# Designing a minibinder for an Ig-like domain-containing protein

The target is an Ig-like domain-containing protein from Actinomycetes.

Target sequence: MPGNLVTQSSTVTCTHQGQAKPASASPRVTAGGQGVILLPTPYTVSGCSYPPQSGGPDATAQWSSGTTRVTSMQQPLAIQGGSGSCLPTGVPLTCTVTQTRVSAT

Starting binder sequence: SRFTLTFHDKDGDVLQLRFAKDKNGKARIVGVYDKDGKPKKLSKKQRKDVEDFQKEQDEHYGDLQPPPNAPDD

Here is the predicted structure of the unmutated complex.
Amino acid sequence: MPGNLVTQSSTVTCTHQGQAKPASASPRVTAGGQGVILLPTPYTVSGCSYPPQSGGPDATAQWSSGTTRVTSMQQPLAIQGGSGSCLPTGVPLTCTVTQTRVSAT
Amino acid sequence: SRFTLTFHDKDGDVLQLRFAKDKNGKARIVGVYDKDGKPKKLSKKQRKDVEDFQKEQDEHYGDLQPPPNAPDD
Repeated sequence: MPGNLVTQSSTVTCTHQGQAKPASASPRVTAGGQGVILLPTPYTVSGCSYPPQSGGPDATAQWSSGTTRVTSMQQPLAIQGGSGSCLPTGVPLTCTVTQTRVSAT
Repeated sequence: SRFTLTFHDKDGDVLQLRFAKDKNGKARIVGVYDKDGKPKKLSKKQRKDVEDFQKEQDEHYGDLQPPPNAPDD
């Protein structure tokens, strides 16, 4: 299934409303004028509401699946609807808003 | 050699854009298909939208490649 490319400007969150920001974006490939995210790019999560007593707050995240038919720098691209997770809680990483002009499989 | 992007035009129609690289490594559109993979003839509006997209992305999409041994699509 194709998915809209995740970019540096996309809204990406943990399940506990933490905001995830990527450490970097592609300097070479854009969608909607913003750099796309290569699959291994680490994310930093801020503002997660899960307390330490419950195993939170989420602090980092990473995508674990992305495109299967296109790569950049030999890496898959992150897509909306791809799989990802947050640490330490293990909850899903979710892209809720991204650009809608370019998708890839 | 070749890769495909799914492009949503300004009217919300879905186009499959197949790219191939030229001798300089730049990605150029070599085929346009509908959502079902059938060749599609673009309207004047769609052609301009795709051309504007290609012009904006010419240098940026040169880094895209299919995975090794991926089926041609």

All structures here are computed, and the effects on binding are predictions that have not been tested by experiment.

## The binder's loop, helix and first strand

In L5F + D63T, binder L5 only grazes target V102, S103 and A104, while binder D63 rests against target R28 and hydrogen-bonds to target S72 and the M73 backbone. Is this pair of replacements neutral as far as binding goes?

No, it is predicted to be detrimental, so the starting design remains the reference, the best design so far. The variant cannot be placed reliably on the target. Losing the aspartate's polar contacts may matter, but so may the added bulk at position 5.

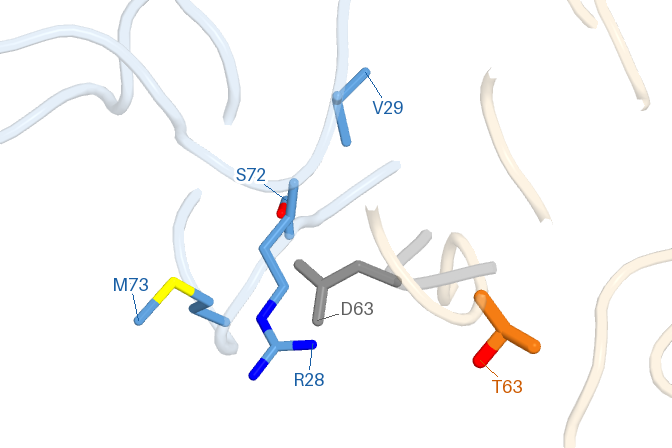
D63T beside target R28, V29, S72 and M73, with the old side chain in gray, the new one in orange and target residues in blue. Dashes in these pictures mark polar contacts in a single prediction; only those that persist from model to model count as bonds in the text.

F53L + D63P replaces the same aspartate along with binder F53, a helix residue lying against target V102. In which direction, if any, does binding move?

Downward: predicted binding deteriorates, and no dependable bound structure emerges. Proline cannot supply the aspartate's side-chain hydrogen bonds, and leucine offers less surface than phenylalanine, so either could be responsible.

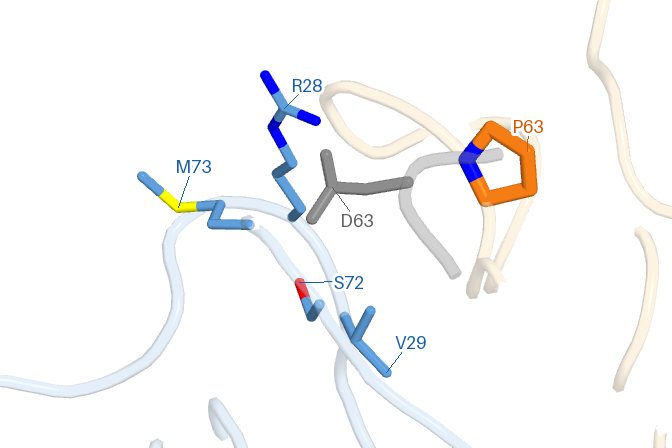
D63P with target R28, V29, S72 and M73.

T6S + H8I alters the binder's first strand, where T6 pairs backbone to backbone with target S103, and H8 both pairs with and leans on target R101. Would this variant be preferred over the reference?

No, the reference is expected to bind better. The variant's placement is uncertain. Backbone pairing is possible with either new residue, which suggests that the side chains matter too.

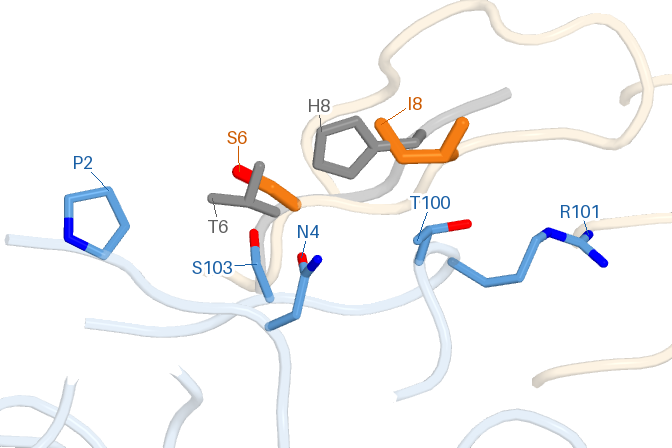
T6S + H8I near target P2, N4, T100, R101 and S103.

E56A + H60R changes the binder's helix. E56 has no lasting target contact, while H60 hydrogen-bonds to the target R28 backbone and lies against target R28 and T30. Is the change neutral for binding?

No, it is predicted to be beneficial, and this variant becomes the reference. R60 still touches target R28 and T30 but bonds to the target P27 backbone, while A56 makes no steady contact. Binder H8 gains a hydrogen bond to target S103, and binder D63 and P71 lose bonds to target M73 and R69. Arginine's reach toward backbone carbonyls may help, though its effect is not isolated.

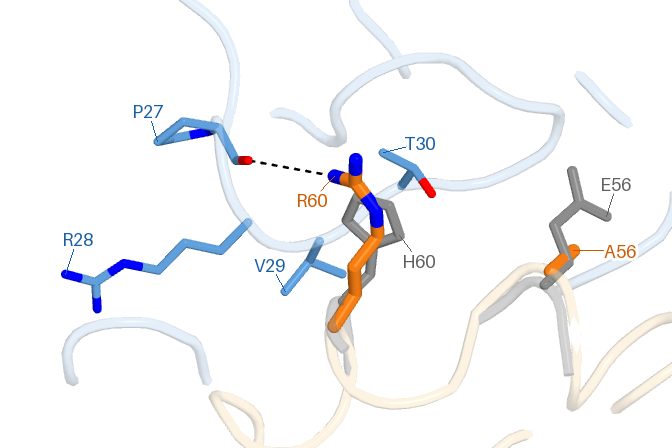
E56A + H60R with target P27, R28, V29 and T30.

## Around target V29, R69 and R101

L64F + P67A falls in the binder's loop, where L64 touches target V29 and V70, and P67 lies along target T68 through T71. Which way, if at all, does binding shift?

Upward: predicted binding improves greatly, and both replacements are carried forward. F64 keeps the leucine's partners and also reaches target L5 and L77. A67 forms a backbone hydrogen bond with target R69. Binder H8, Q57 and R60 gain bonds to the target backbone at T100, T30 and S26, although some first-strand contacts disappear. The ring plausibly fills a hydrophobic patch better, while alanine supplies the backbone NH that proline lacks.

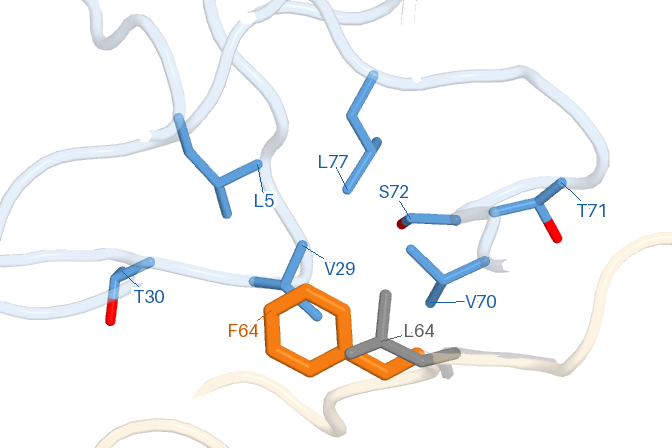
L64F among target L5, V29, T30, V70, T71, S72 and L77.

Binder R60 now bonds to the backbone of target S26 and P27, and binder A70 rests on target R69. Would R60V + A70E be preferred for engaging the target?

No, the reference is predicted to bind far better. The variant has no trustworthy bound arrangement. Valine's side chain cannot donate hydrogen bonds, a plausible cost, though the glutamate may contribute as well.

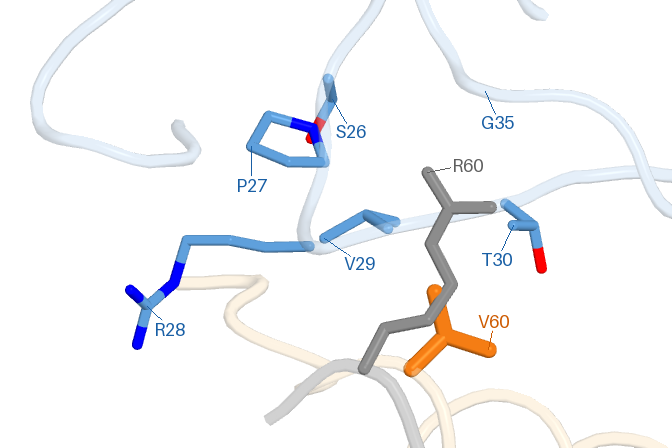
R60V with target S26, P27, R28, V29, T30 and G35.

H8W + A67Y enlarges binder H8, which bonds to the backbone of target T100 and R101, and binder A67, which pairs with target R69. Does it leave binding unchanged?

No, it is strongly detrimental in the model. Y67 keeps the pairing and spreads over target T67 through T71 and P76. W8 touches target T100, R101 and S103 but lacks the T100 bond, and binder R60 loses its bond to target P27. The bulky rings may gain surface at the expense of polar fit.

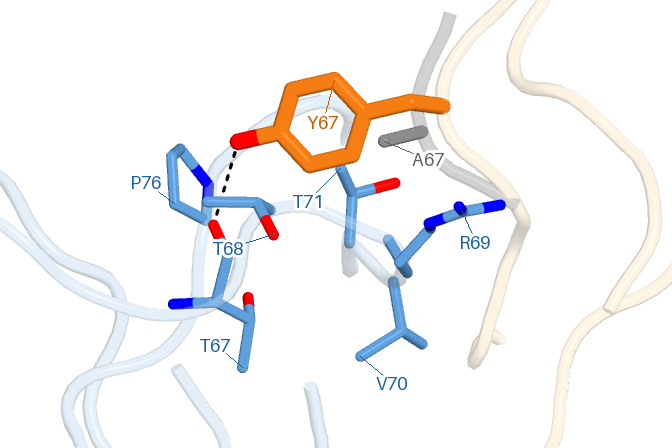
A67Y against target T67, T68, R69, V70, T71 and P76.

## The helix and target S26 through G33

R60H + P68L replaces the binder arginine that bonds to target S26 and P27, and a loop proline that only brushes target T71. What is the direction of any change in binding?

Downward: computed binding deteriorates sharply. H60 still lies against target R28 and T30 but makes no backbone bonds, and L68 has no steady partner. Histidine is probably too short to stand in for arginine, and removing proline may loosen the loop.

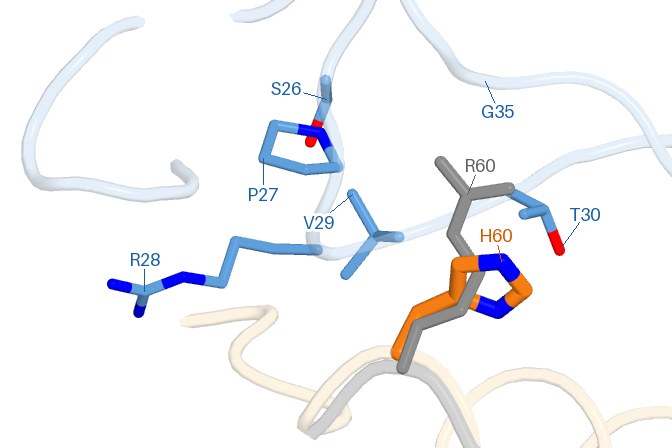
R60H beside target S26, P27, R28, V29, T30 and G35.

Binder D9 has only marginal contact with target R101, as does binder A56 with target T30. Would D9P + A56L be favored over the reference?

No, the reference is expected to bind much better. P9 and L56 hardly engage the target, and binder R60 loses its bond to target P27. These small contact changes do not explain so large a drop; proline may disturb the strand.

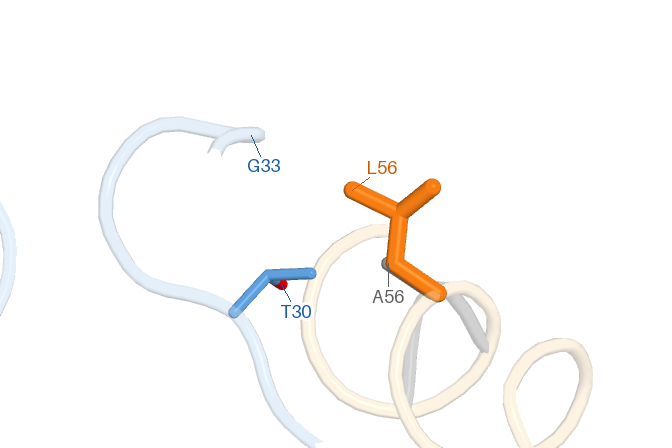
A56L near target T30 and G33.

R60H + A67P restores starting residues where the binder now bonds to the backbone of target S26, P27 and R69. Is this reversal neutral for binding?

No, it is predicted to be detrimental. H60 has no lasting target contact, and P67 touches target R69 and T71 without backbone pairing. Binder D63 also loses contacts with target R28, S72 and M73. The missing hydrogen bonds are a likely cause.

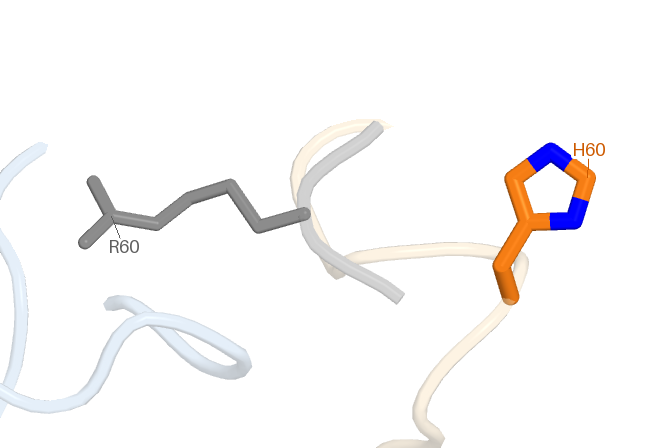
R60H with the old binder laid onto the new pose, and no target residue close enough to be drawn.

Binder K21, on the second strand, has no steady target contact, and binder A56 merely skims target T30. In which direction, if any, does K21L + A56E move binding?

Upward: predicted binding improves, making this the new reference. E56 rests on target T30 and hydrogen-bonds to it and to the target G33 backbone, while L21 finds no steady partner. The same glutamate had no lasting contact in the starting design, so its value may depend on the surrounding interface. An indirect benefit from L21 is also possible.

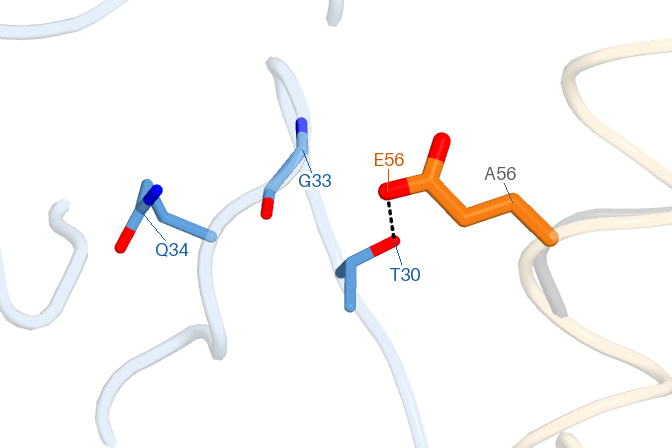
A56E with target T30, G33 and Q34.

K10R + F53I replaces binder K10, which grazes target R101, and binder F53, which sits against target V102. Would this variant engage the target better than the reference?

No, the reference is far ahead in predicted binding. No reliable complex emerges. Since the variant with leucine at position 53 also lost ground, the aromatic ring may be important, although neither replacement is tested alone.

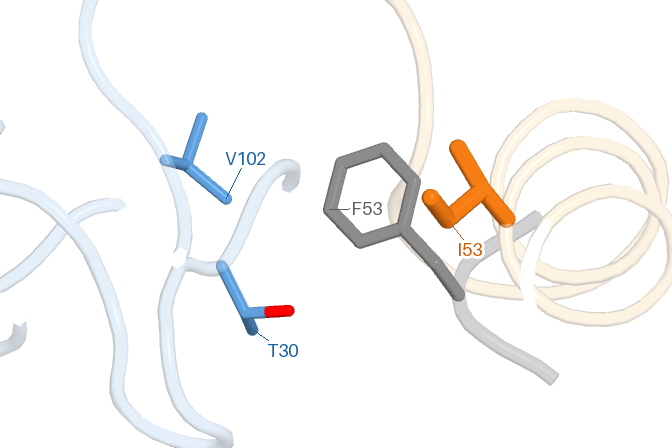
F53I near target T30 and V102, with the variant laid onto the earlier design's pose.

In this reference, binder R60 bonds to the target S26 backbone and touches target P27, R28 and T30, while binder A67 pairs with and rests on target R69. Is R60M + A67G a neutral change?

No, it is predicted to be highly detrimental. M60 keeps the packing without the hydrogen bond, and G67 keeps the hydrogen bond without the packing. New backbone bonds appear along the loop, but binder D73 loses its salt bridge to target R69. Each position may need both kinds of contact.

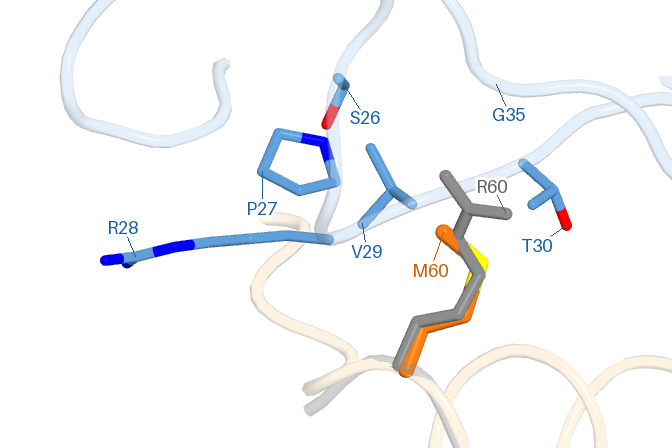
R60M with target S26, P27, R28, V29, T30 and G35.

## The hydrophobic contacts and the paired backbones

L5A + Y61R replaces binder L5, now in contact with target V70, and binder Y61, which scarcely meets target R28. Does binding go up, go down or stay level?

Down: modeled binding deteriorates greatly, and the variant's position on the target is unresolved. Alanine may leave a hydrophobic gap, and a new positive charge near target R28 could be unfavorable.

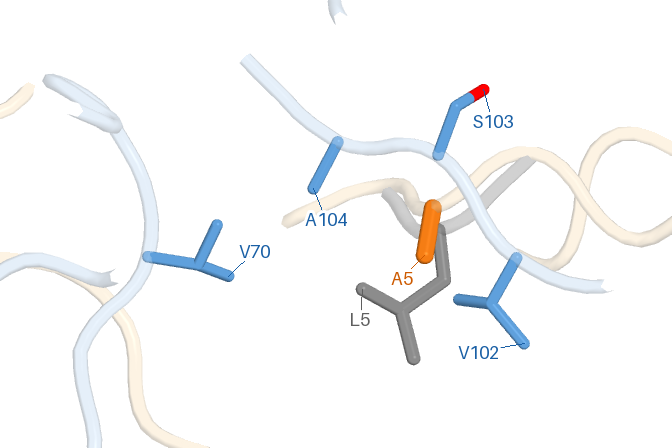
Binder L5A near target V70, V102, S103 and A104.

Binder E56 bonds to target T30 and G33, and binder F64 nestles against target L5, V29 and L77. Would E56L + F64M be preferred over the reference?

No, the reference is predicted to bind far better. The variant's contacts cannot be read with confidence. Leucine lacks glutamate's hydrogen-bond acceptors, and flexible methionine may fill the hydrophobic patch less well than a flat ring.

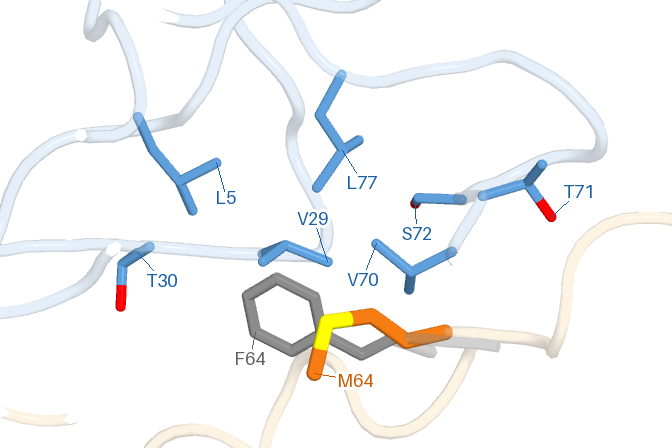
F64M among target L5, V29, T30, V70, T71, S72 and L77.

R60F + F64W replaces the binder arginine bonded to target S26 and the ring touching target L5, V29 and L77. Is it neutral as far as binding goes?

No, the computed effect is detrimental. Both new rings keep their predecessors' packing partners, but the bond to target S26 disappears, and binder L5 loses contact with target V70. The lost bond may explain the decline, and tryptophan's extra bulk reaches no new partner.

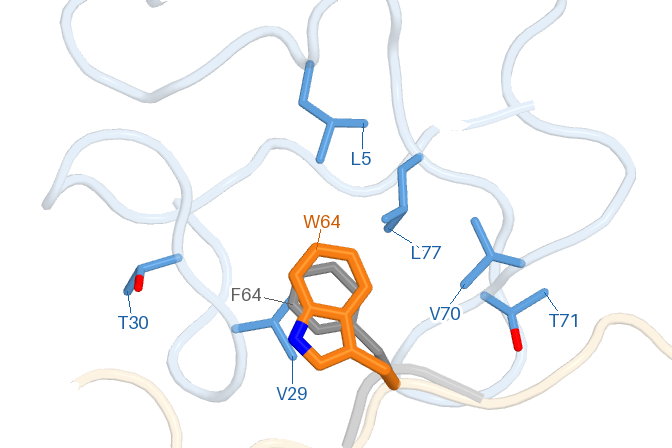
F64W with target L5, V29, T30, V70, T71 and L77.

Binder L5 leans on target V70, and binder Q65 pairs through its backbone with target T71. Which way, if any, does L5V + Q65Y shift binding?

Downward: predicted binding falls steeply. Y65 preserves the backbone bonds, but V5 misses target V70 and only brushes target V102 and S103. Valine may be too short, although a cost from tyrosine cannot be excluded.

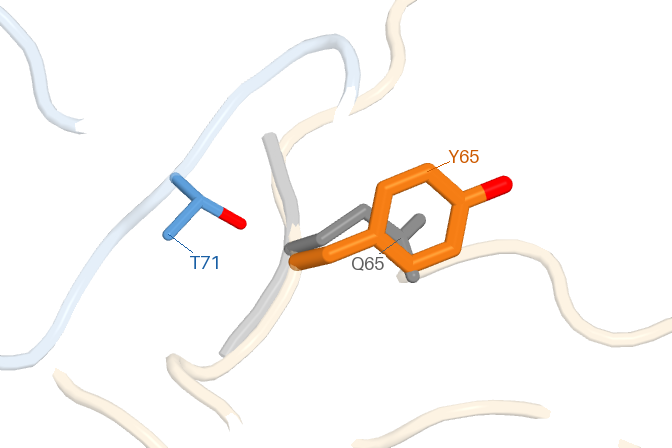
Q65Y beside target T71.

L5F + E56D enlarges the binder leucine at target V70 and shortens the glutamate bonded to target T30 and G33. Would this variant be the better choice for engaging the target?

No, the reference is expected to bind much better. D56 retains only the hydrogen bond to target T30. F5 touches target V70, V102 and A104, but binder H8, R60 and F64 lose contacts with target T100, P27 and L5, respectively. Aspartate probably lacks reach, and the larger ring may nudge the interface out of alignment.

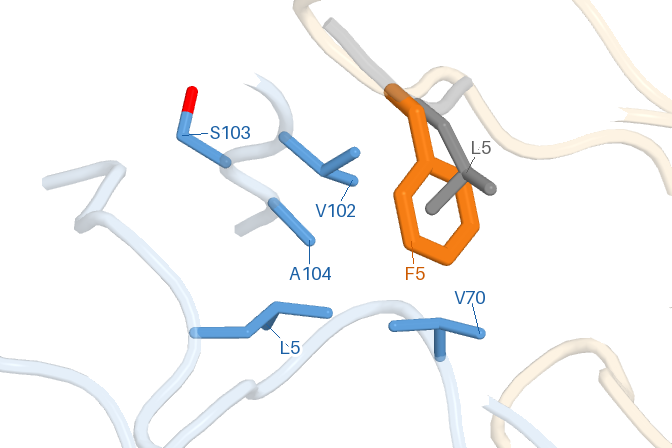
Binder L5F with target L5, V70, V102, S103 and A104.

Binder H8 bonds to the target T100 backbone and pairs with target R101, which binder K10 touches only lightly. Is H8I + K10S neutral for binding?

No, it is predicted to be very detrimental. I8 maintains the pairing but not the bond to target T100, S10 stays peripheral, and binder D49 loses its salt bridge to target R101. Histidine's compact polar ring may matter here, consistent with the other variants at position 8.

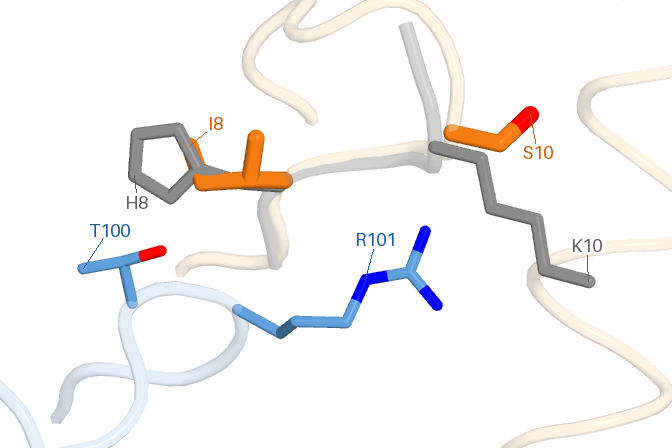
H8I + K10S beside target T100 and R101.

## The whole interface

The best design overall is the reference reached with K21L + A56E, and it is predicted to bind far better than the start. Because position 56 returns to glutamate, its net replacements are K21L + H60R + L64F + P67A.

Final binder sequence: SRFTLTFHDKDGDVLQLRFALDKNGKARIVGVYDKDGKPKKLSKKQRKDVEDFQKEQDERYGDFQPAPNAPDD

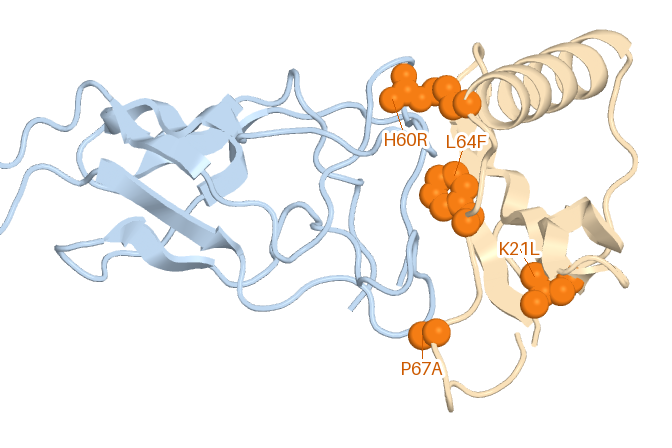
The final complex, with the target in pale blue, the binder in pale orange and side chains that differ from the start as orange spheres.

Every variant combines replacements, so preferences at single positions are inferences. In the binder's loop, the predictions favor phenylalanine at 64 against target L5, V29 and L77, and alanine at 67, which both pairs with and rests on target R69. Binder Q65 pairs with target T71, while acidic D63 and D73 meet target R28 and R69.

On the helix, they favor long polar side chains that reach the target backbone: arginine at 60 for target S26, and glutamate at 56 for target G33 and the T30 side chain. Binder Q57 also bonds to target T30, aromatic F53 covers target V102, and D49 forms a salt bridge with target R101. On the first strand, they favor hydrophobic F3 and L5 against target V70, backbone pairing from T6 to target S103, and histidine at 8 beside target T100 and R101.

The predictions disfavor giving up R60, D63 or the F53 ring, resizing binder L5 or F64, and placing proline, glycine or tyrosine at 67. Larger side chains that touch more of the target are best avoided when existing hydrogen bonds are lost in exchange.